The target is a bacterial blue (type 1) copper domain-containing protein, or possibly one domain of it.

Target sequence: MPEDEESTTSVGEALPEEGSLAEDVMISGYAYRPATVRVKVGGTVTWTNQDQVAHTATADGGSFDTKLISQGKSASVTFDKAGTYPYHCTPHPNMKGTVIVE

Starting minibinder sequence: QKEEIKAFLKAFADFLKKAKKEYGNKAAKEMYELALENEEELEKYFEKNPEEFKDFIAVFDYLKENGFDEEDWEAFKEMFENIIKRAKEEQ

Every structure and outcome here is a model's prediction, and none comes from an experiment.

## Round 1: D to S at position 72

The binder's D72, in helix 4, packs against target loop residues K67 and L68 and hydrogen-bonds to the L68 backbone. Shortening it to S raises a flag for a predicted affinity loss. S72 only grazes those residues, probably for lack of reach, and the salt bridge from binder D69 to target K67 also disappears.

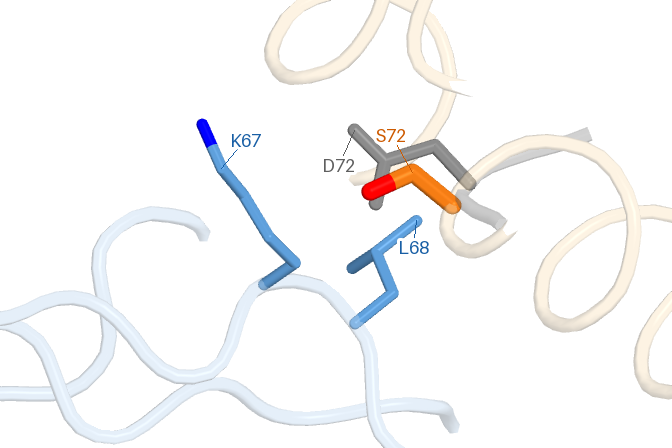
D to S at position 72 beside target K67 and L68, with the old side chain gray, the new one orange and target residues blue. Each close-up shows one of several predicted models, with close polar atoms joined by dashes; the text follows the consensus of the predictions, so the two can differ.

## Round 2: D to L at position 72

Consider replacing the same D72, which contacts target K67 and L68, with the similarly branched L. Predicted binding becomes far worse. The model cannot place this variant reliably, perhaps because a nonpolar side chain cannot make the backbone hydrogen bond.

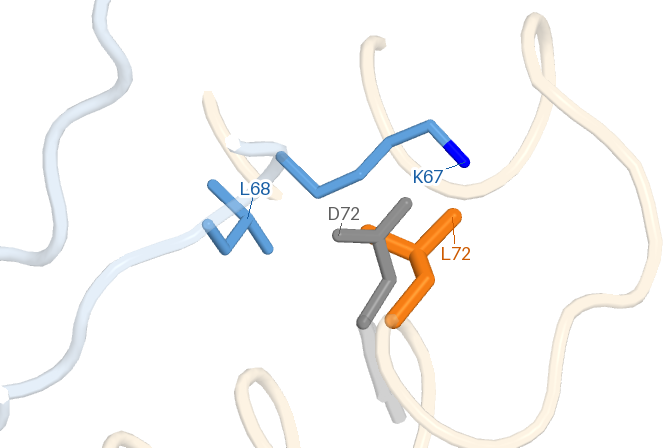
D to L at position 72, with target K67 and L68.

## Round 3: N to D at position 82

Binder N82, in helix 4, only brushes target Q71. The predicted verdict on D is a loss. D82 is just as peripheral, and binder R86 even gains a hydrogen bond to target Q52, so the contacts do not explain the decline.

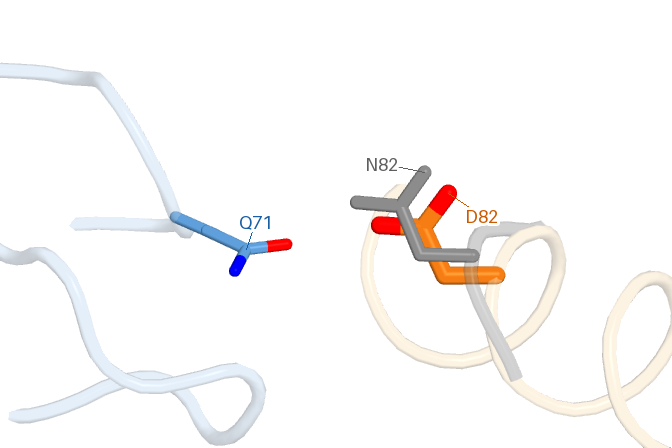
N to D at position 82, with target Q71.

## Round 4: M to V at position 79

Binder M79, in helix 4, lies against target V53 and A54. The change to V is flagged as a predicted affinity loss. V79 hardly reaches A54, and binder D72 and A75 lose their packing on target L68, although D72 gains a salt bridge to target K67. V seems too short for this nonpolar patch.

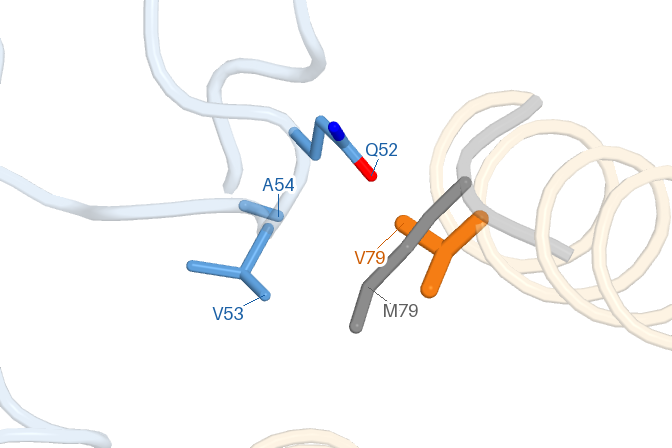
M to V at position 79, with target Q52, V53 and A54.

## Round 5: A to R at position 75

Consider R in place of the binder's small A75, which rests on target L68 from helix 4. This greatly worsens predicted binding, and no dependable binding arrangement emerges. A long, charged side chain probably cannot fit where the helix approaches the target so closely.

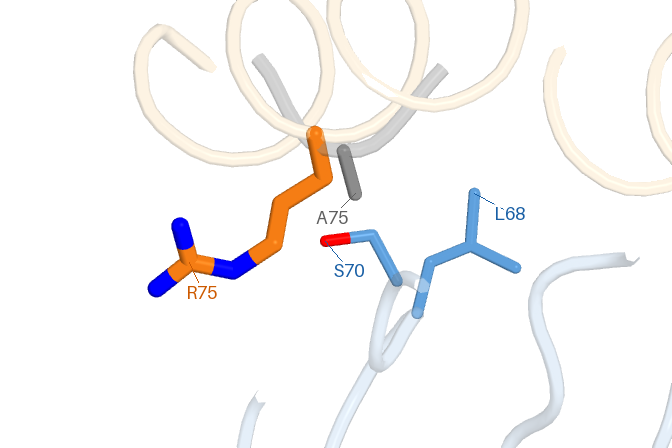
A to R at position 75, overlaid on the earlier design's pose, with target L68 and S70.

## Round 6: D to F at position 72

An aromatic ring replaces binder D72, which packs on target K67 and L68 and bonds to the L68 backbone. The computed verdict is a large loss, and the binder's placement becomes uncertain. Like L, F cannot supply the hydrogen bond, and its bulk may add crowding.

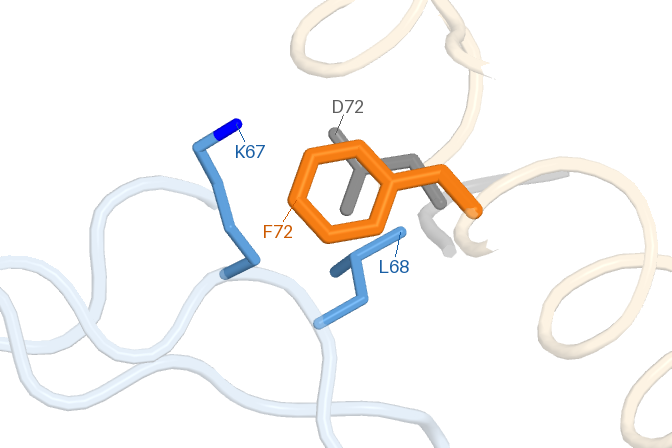
D to F at position 72, overlaid on the earlier design's pose, with target K67 and L68.

## Round 7: D to N at position 72

Binder D72, still against target K67 and L68, now trades its carboxylate for an amide. The flag is for a predicted affinity gain, and this becomes the best design so far. N72 keeps the packing and the backbone hydrogen bond, so the contacts alone do not explain the gain. Plausibly N preserves the reach and polarity that S, L and F give up, while paying less than charged D to shed water.

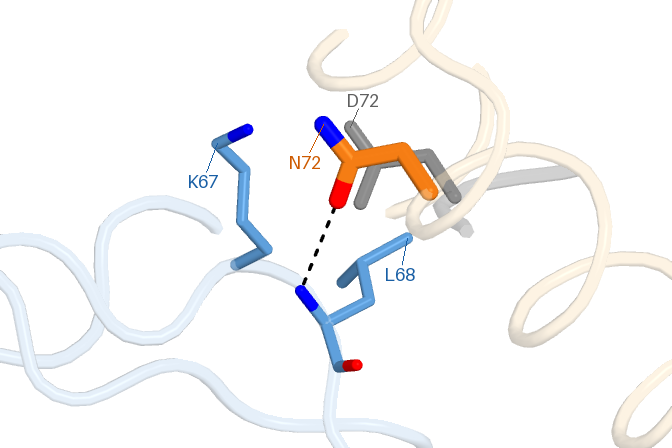
D to N at position 72, with target K67 and L68.

## Round 8: M to E at position 79

Consider E for binder M79, which packs on target V53 in the design carrying N72. Predicted binding worsens. E79 still meets V53 and adds a hydrogen bond to the target's A54 backbone, but that may not repay the cost of putting a charge against a nonpolar surface.

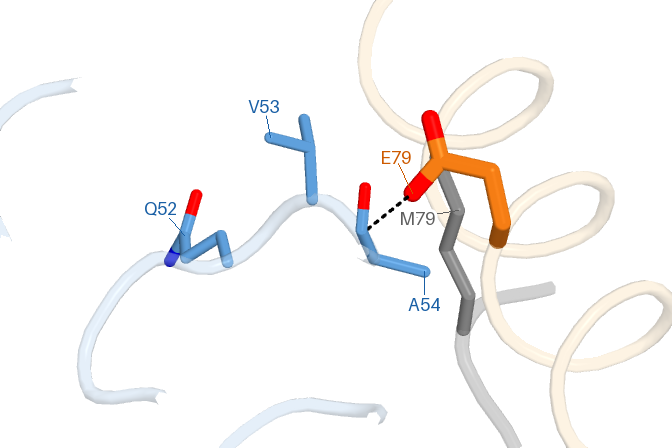
M to E at position 79, with target Q52, V53 and A54.

## Round 9: Y to V at position 62

Binder Y62, in helix 3, spreads across target T56, L68, T90 and P91. The predicted verdict on V is a large gain, so V62 joins N72 in the best design so far. V62 gives up T56 but keeps the others, and binder E71 now packs on target K67. A compact nonpolar side chain may let the helices settle more snugly than the ring allows.

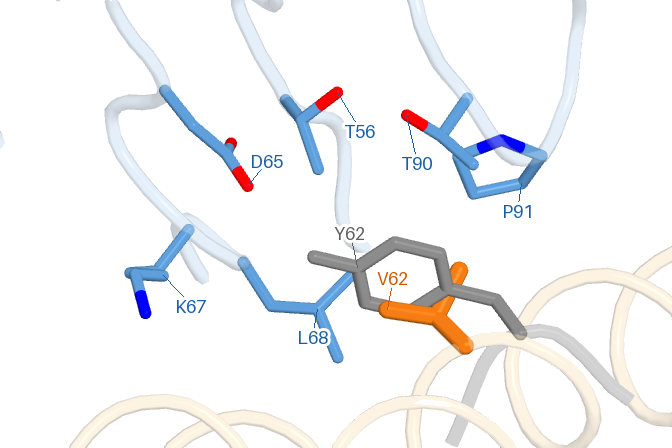
Y to V at position 62, with target T56, L68, T90 and P91 among the residues drawn.

## Round 10: M to Q at position 79

In the updated design, binder M79 touches both V53 and A54 of the target. Neutral Q is flagged for a large predicted affinity loss. Like E, it packs on V53 and hydrogen-bonds to the A54 backbone, so charge alone cannot be the trouble. With V also faring worse, the site appears to need both length and nonpolar character.

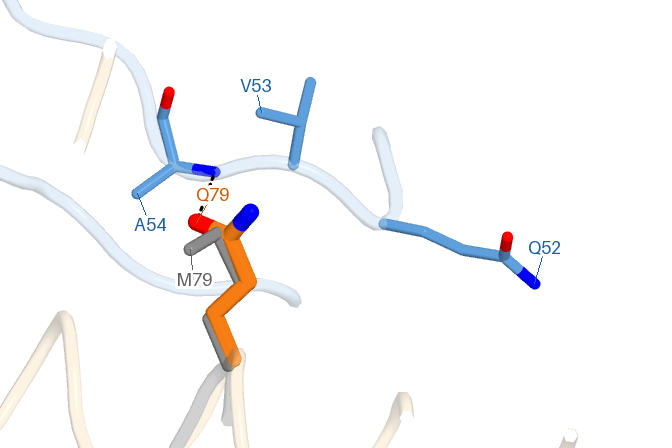
M to Q at position 79, with target Q52, V53 and A54.

## Round 11: V to W at position 59

Consider W at binder V59, which sits in helix 3 against target L68 and P91. Predicted binding falls sharply, and the model finds no convincing fit. The large ring system likely overfills a space suited to V.

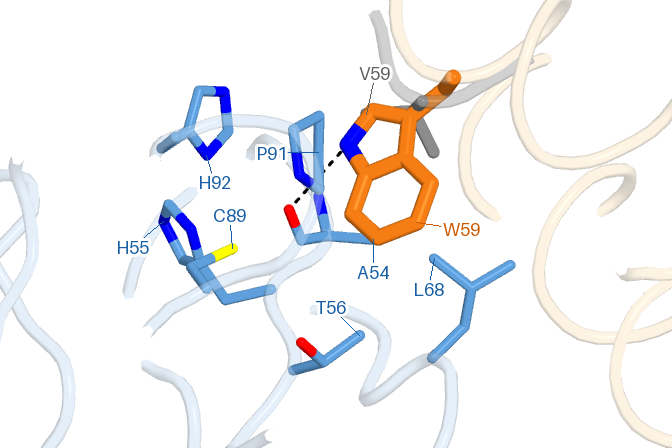
V to W at position 59, with target L68, P91 and neighboring residues.

## Round 12: L to V at position 63

Binder L63, in helix 3, packs on target L68 in the starting design but has no consistent target contact in the best design so far. The computed verdict on V is neutral, and L stays. V63 only skims L68, suggesting that this position now contributes little.

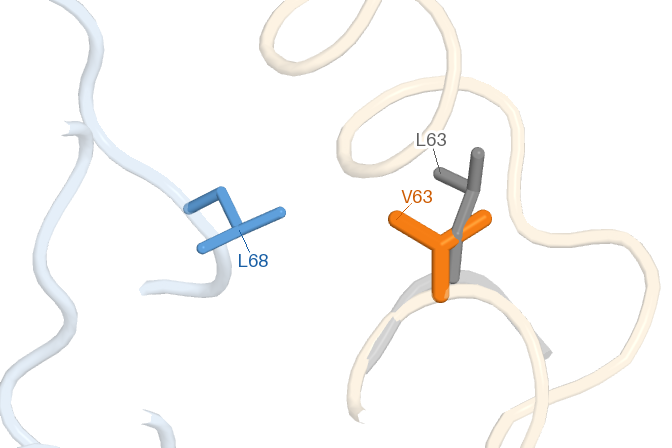
L to V at position 63, with target L68.

## Round 13: V to I at position 62

Binder V62 packs on target L68, T90 and P91, and I adds one carbon. The flag reads little or no change in predicted affinity, so V is retained. I62 touches the same residues. The site seems to accept either branched aliphatic side chain, while favoring them over the larger Y.

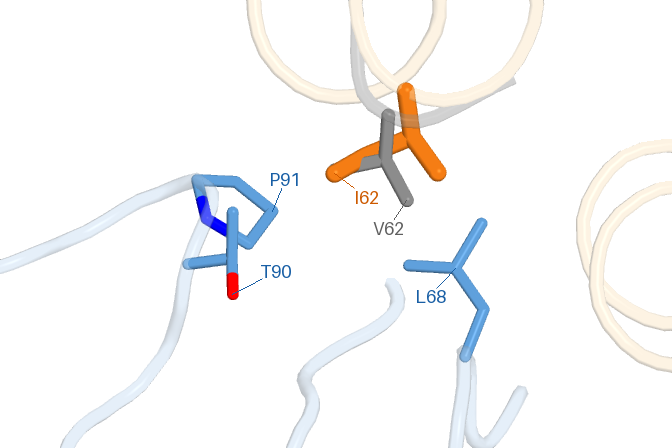
V to I at position 62, with target L68, T90 and P91.

## Round 14: D to F at position 55

Consider F for binder D55, in helix 3, which hydrogen-bonds to target Y30 and H92 and packs on target Y30 and V53. Predicted binding is far worse, with no trustworthy model of the complex. F can make neither hydrogen bond, so it probably removes a polar anchor while adding awkward bulk.

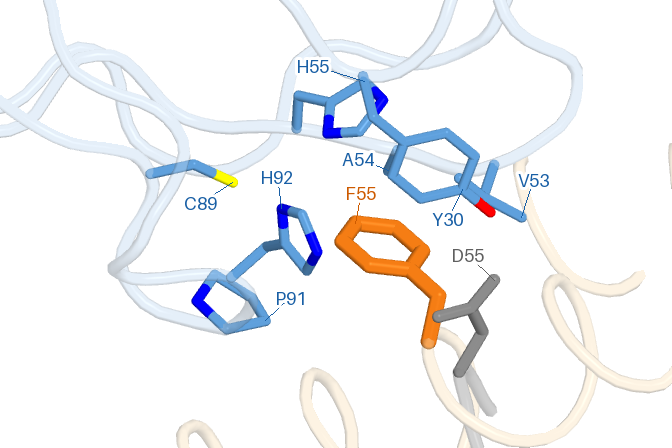
D to F at position 55, with target Y30, V53, H92 and neighboring residues.

## Round 15: E to V at position 71

Binder E71, in helix 4, lies along target K67. The predicted verdict on V is a large loss, and the binder's position is left unresolved. Short, nonpolar V may be a poor partner for this lysine and the nearby backbone, and it also tends to favor helices less than E.

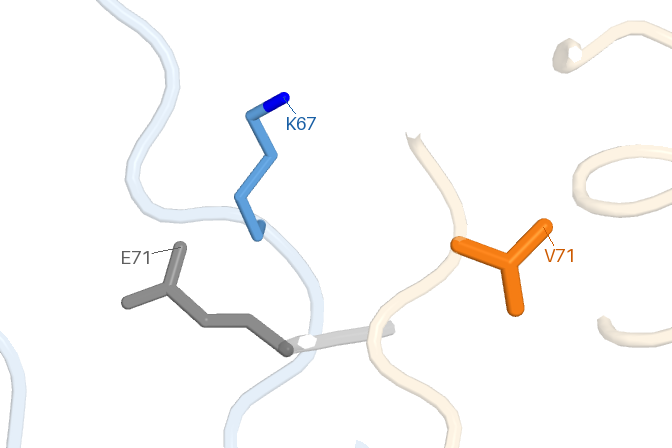
E to V at position 71, overlaid on the earlier design's pose, with target K67.

## Round 16: E to R at position 52

Binder E52, in helix 3, has only a glancing contact with target Q52. Reversing its charge is flagged for a large predicted affinity loss. R52 merely brushes target Y30 and Q52. Binder R86 gains a hydrogen bond to target Q52, while binder E71 loses its packing on target K67. These shifts do not clearly account for so large a drop.

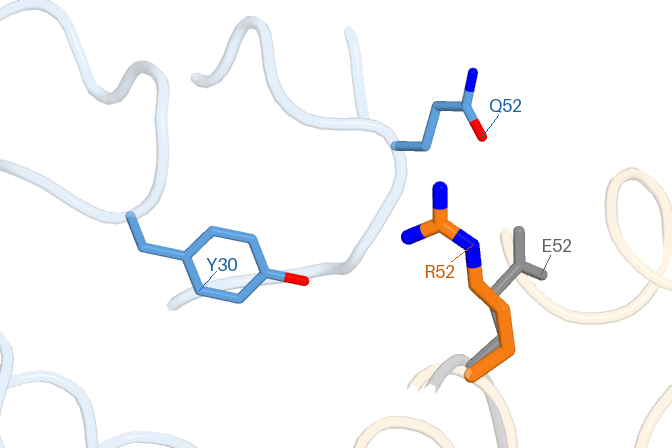
E to R at position 52, with target Y30 and Q52.

## Round 17: E to Q at position 71

Consider the amide Q for binder E71, which packs on target K67. Predicted binding improves, and the mutation is carried forward. Binder Q71 keeps that packing and adds a hydrogen bond to the target's L68 backbone. It likely benefits from retaining the length that V lacks while offering a hydrogen-bond donor that E lacks.

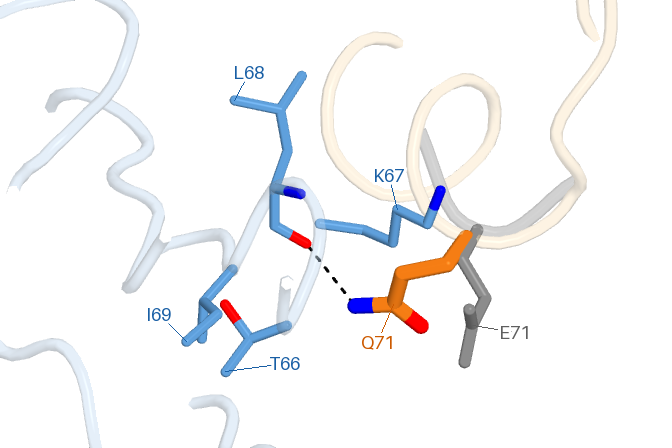
E to Q at position 71, with target T66, K67, L68 and I69.

## The overall best design

The best design carries three mutations: Y to V at position 62, E to Q at position 71 and D to N at position 72. Its interface is modelled with confidence, and its predicted binding is far better than the starting design's.

Final sequence: QKEEIKAFLKAFADFLKKAKKEYGNKAAKEMYELALENEEELEKYFEKNPEEFKDFIAVFDVLKENGFDEQNWEAFKEMFENIIKRAKEEQ

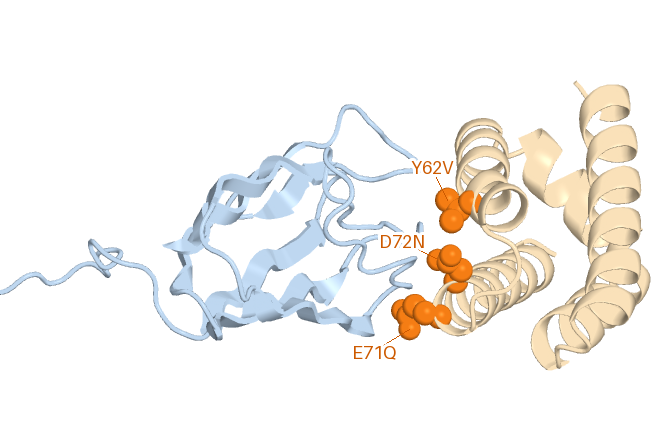
The final complex, with the target pale blue, the binder pale orange and side chains that differ from the start as orange spheres.

## What this target wants

The predictions favor compact nonpolar side chains around target L68, T90 and P91: V at binder position 59, V or I at 62, and A at 75. They favor amides beside target K67 and the L68 backbone, with binder Q71 and N72, and the long, nonpolar binder M79 over target V53 and A54.

Binder D55 appears to anchor the interface at target Y30 and H92. Binder D69 and E78 form modelled salt bridges with target K67 and K73, though neither position is mutated here.

The predictions argue against bulk at binder positions 55, 59, 62 and 75, nonpolar replacements at 71 and 72, and short or polar residues at 79. They also disfavor R at 52 and D at 82, although both barely reach the target. An extra hydrogen bond is no guarantee of a predicted gain, since one accompanies an improvement at position 71 but losses at 79.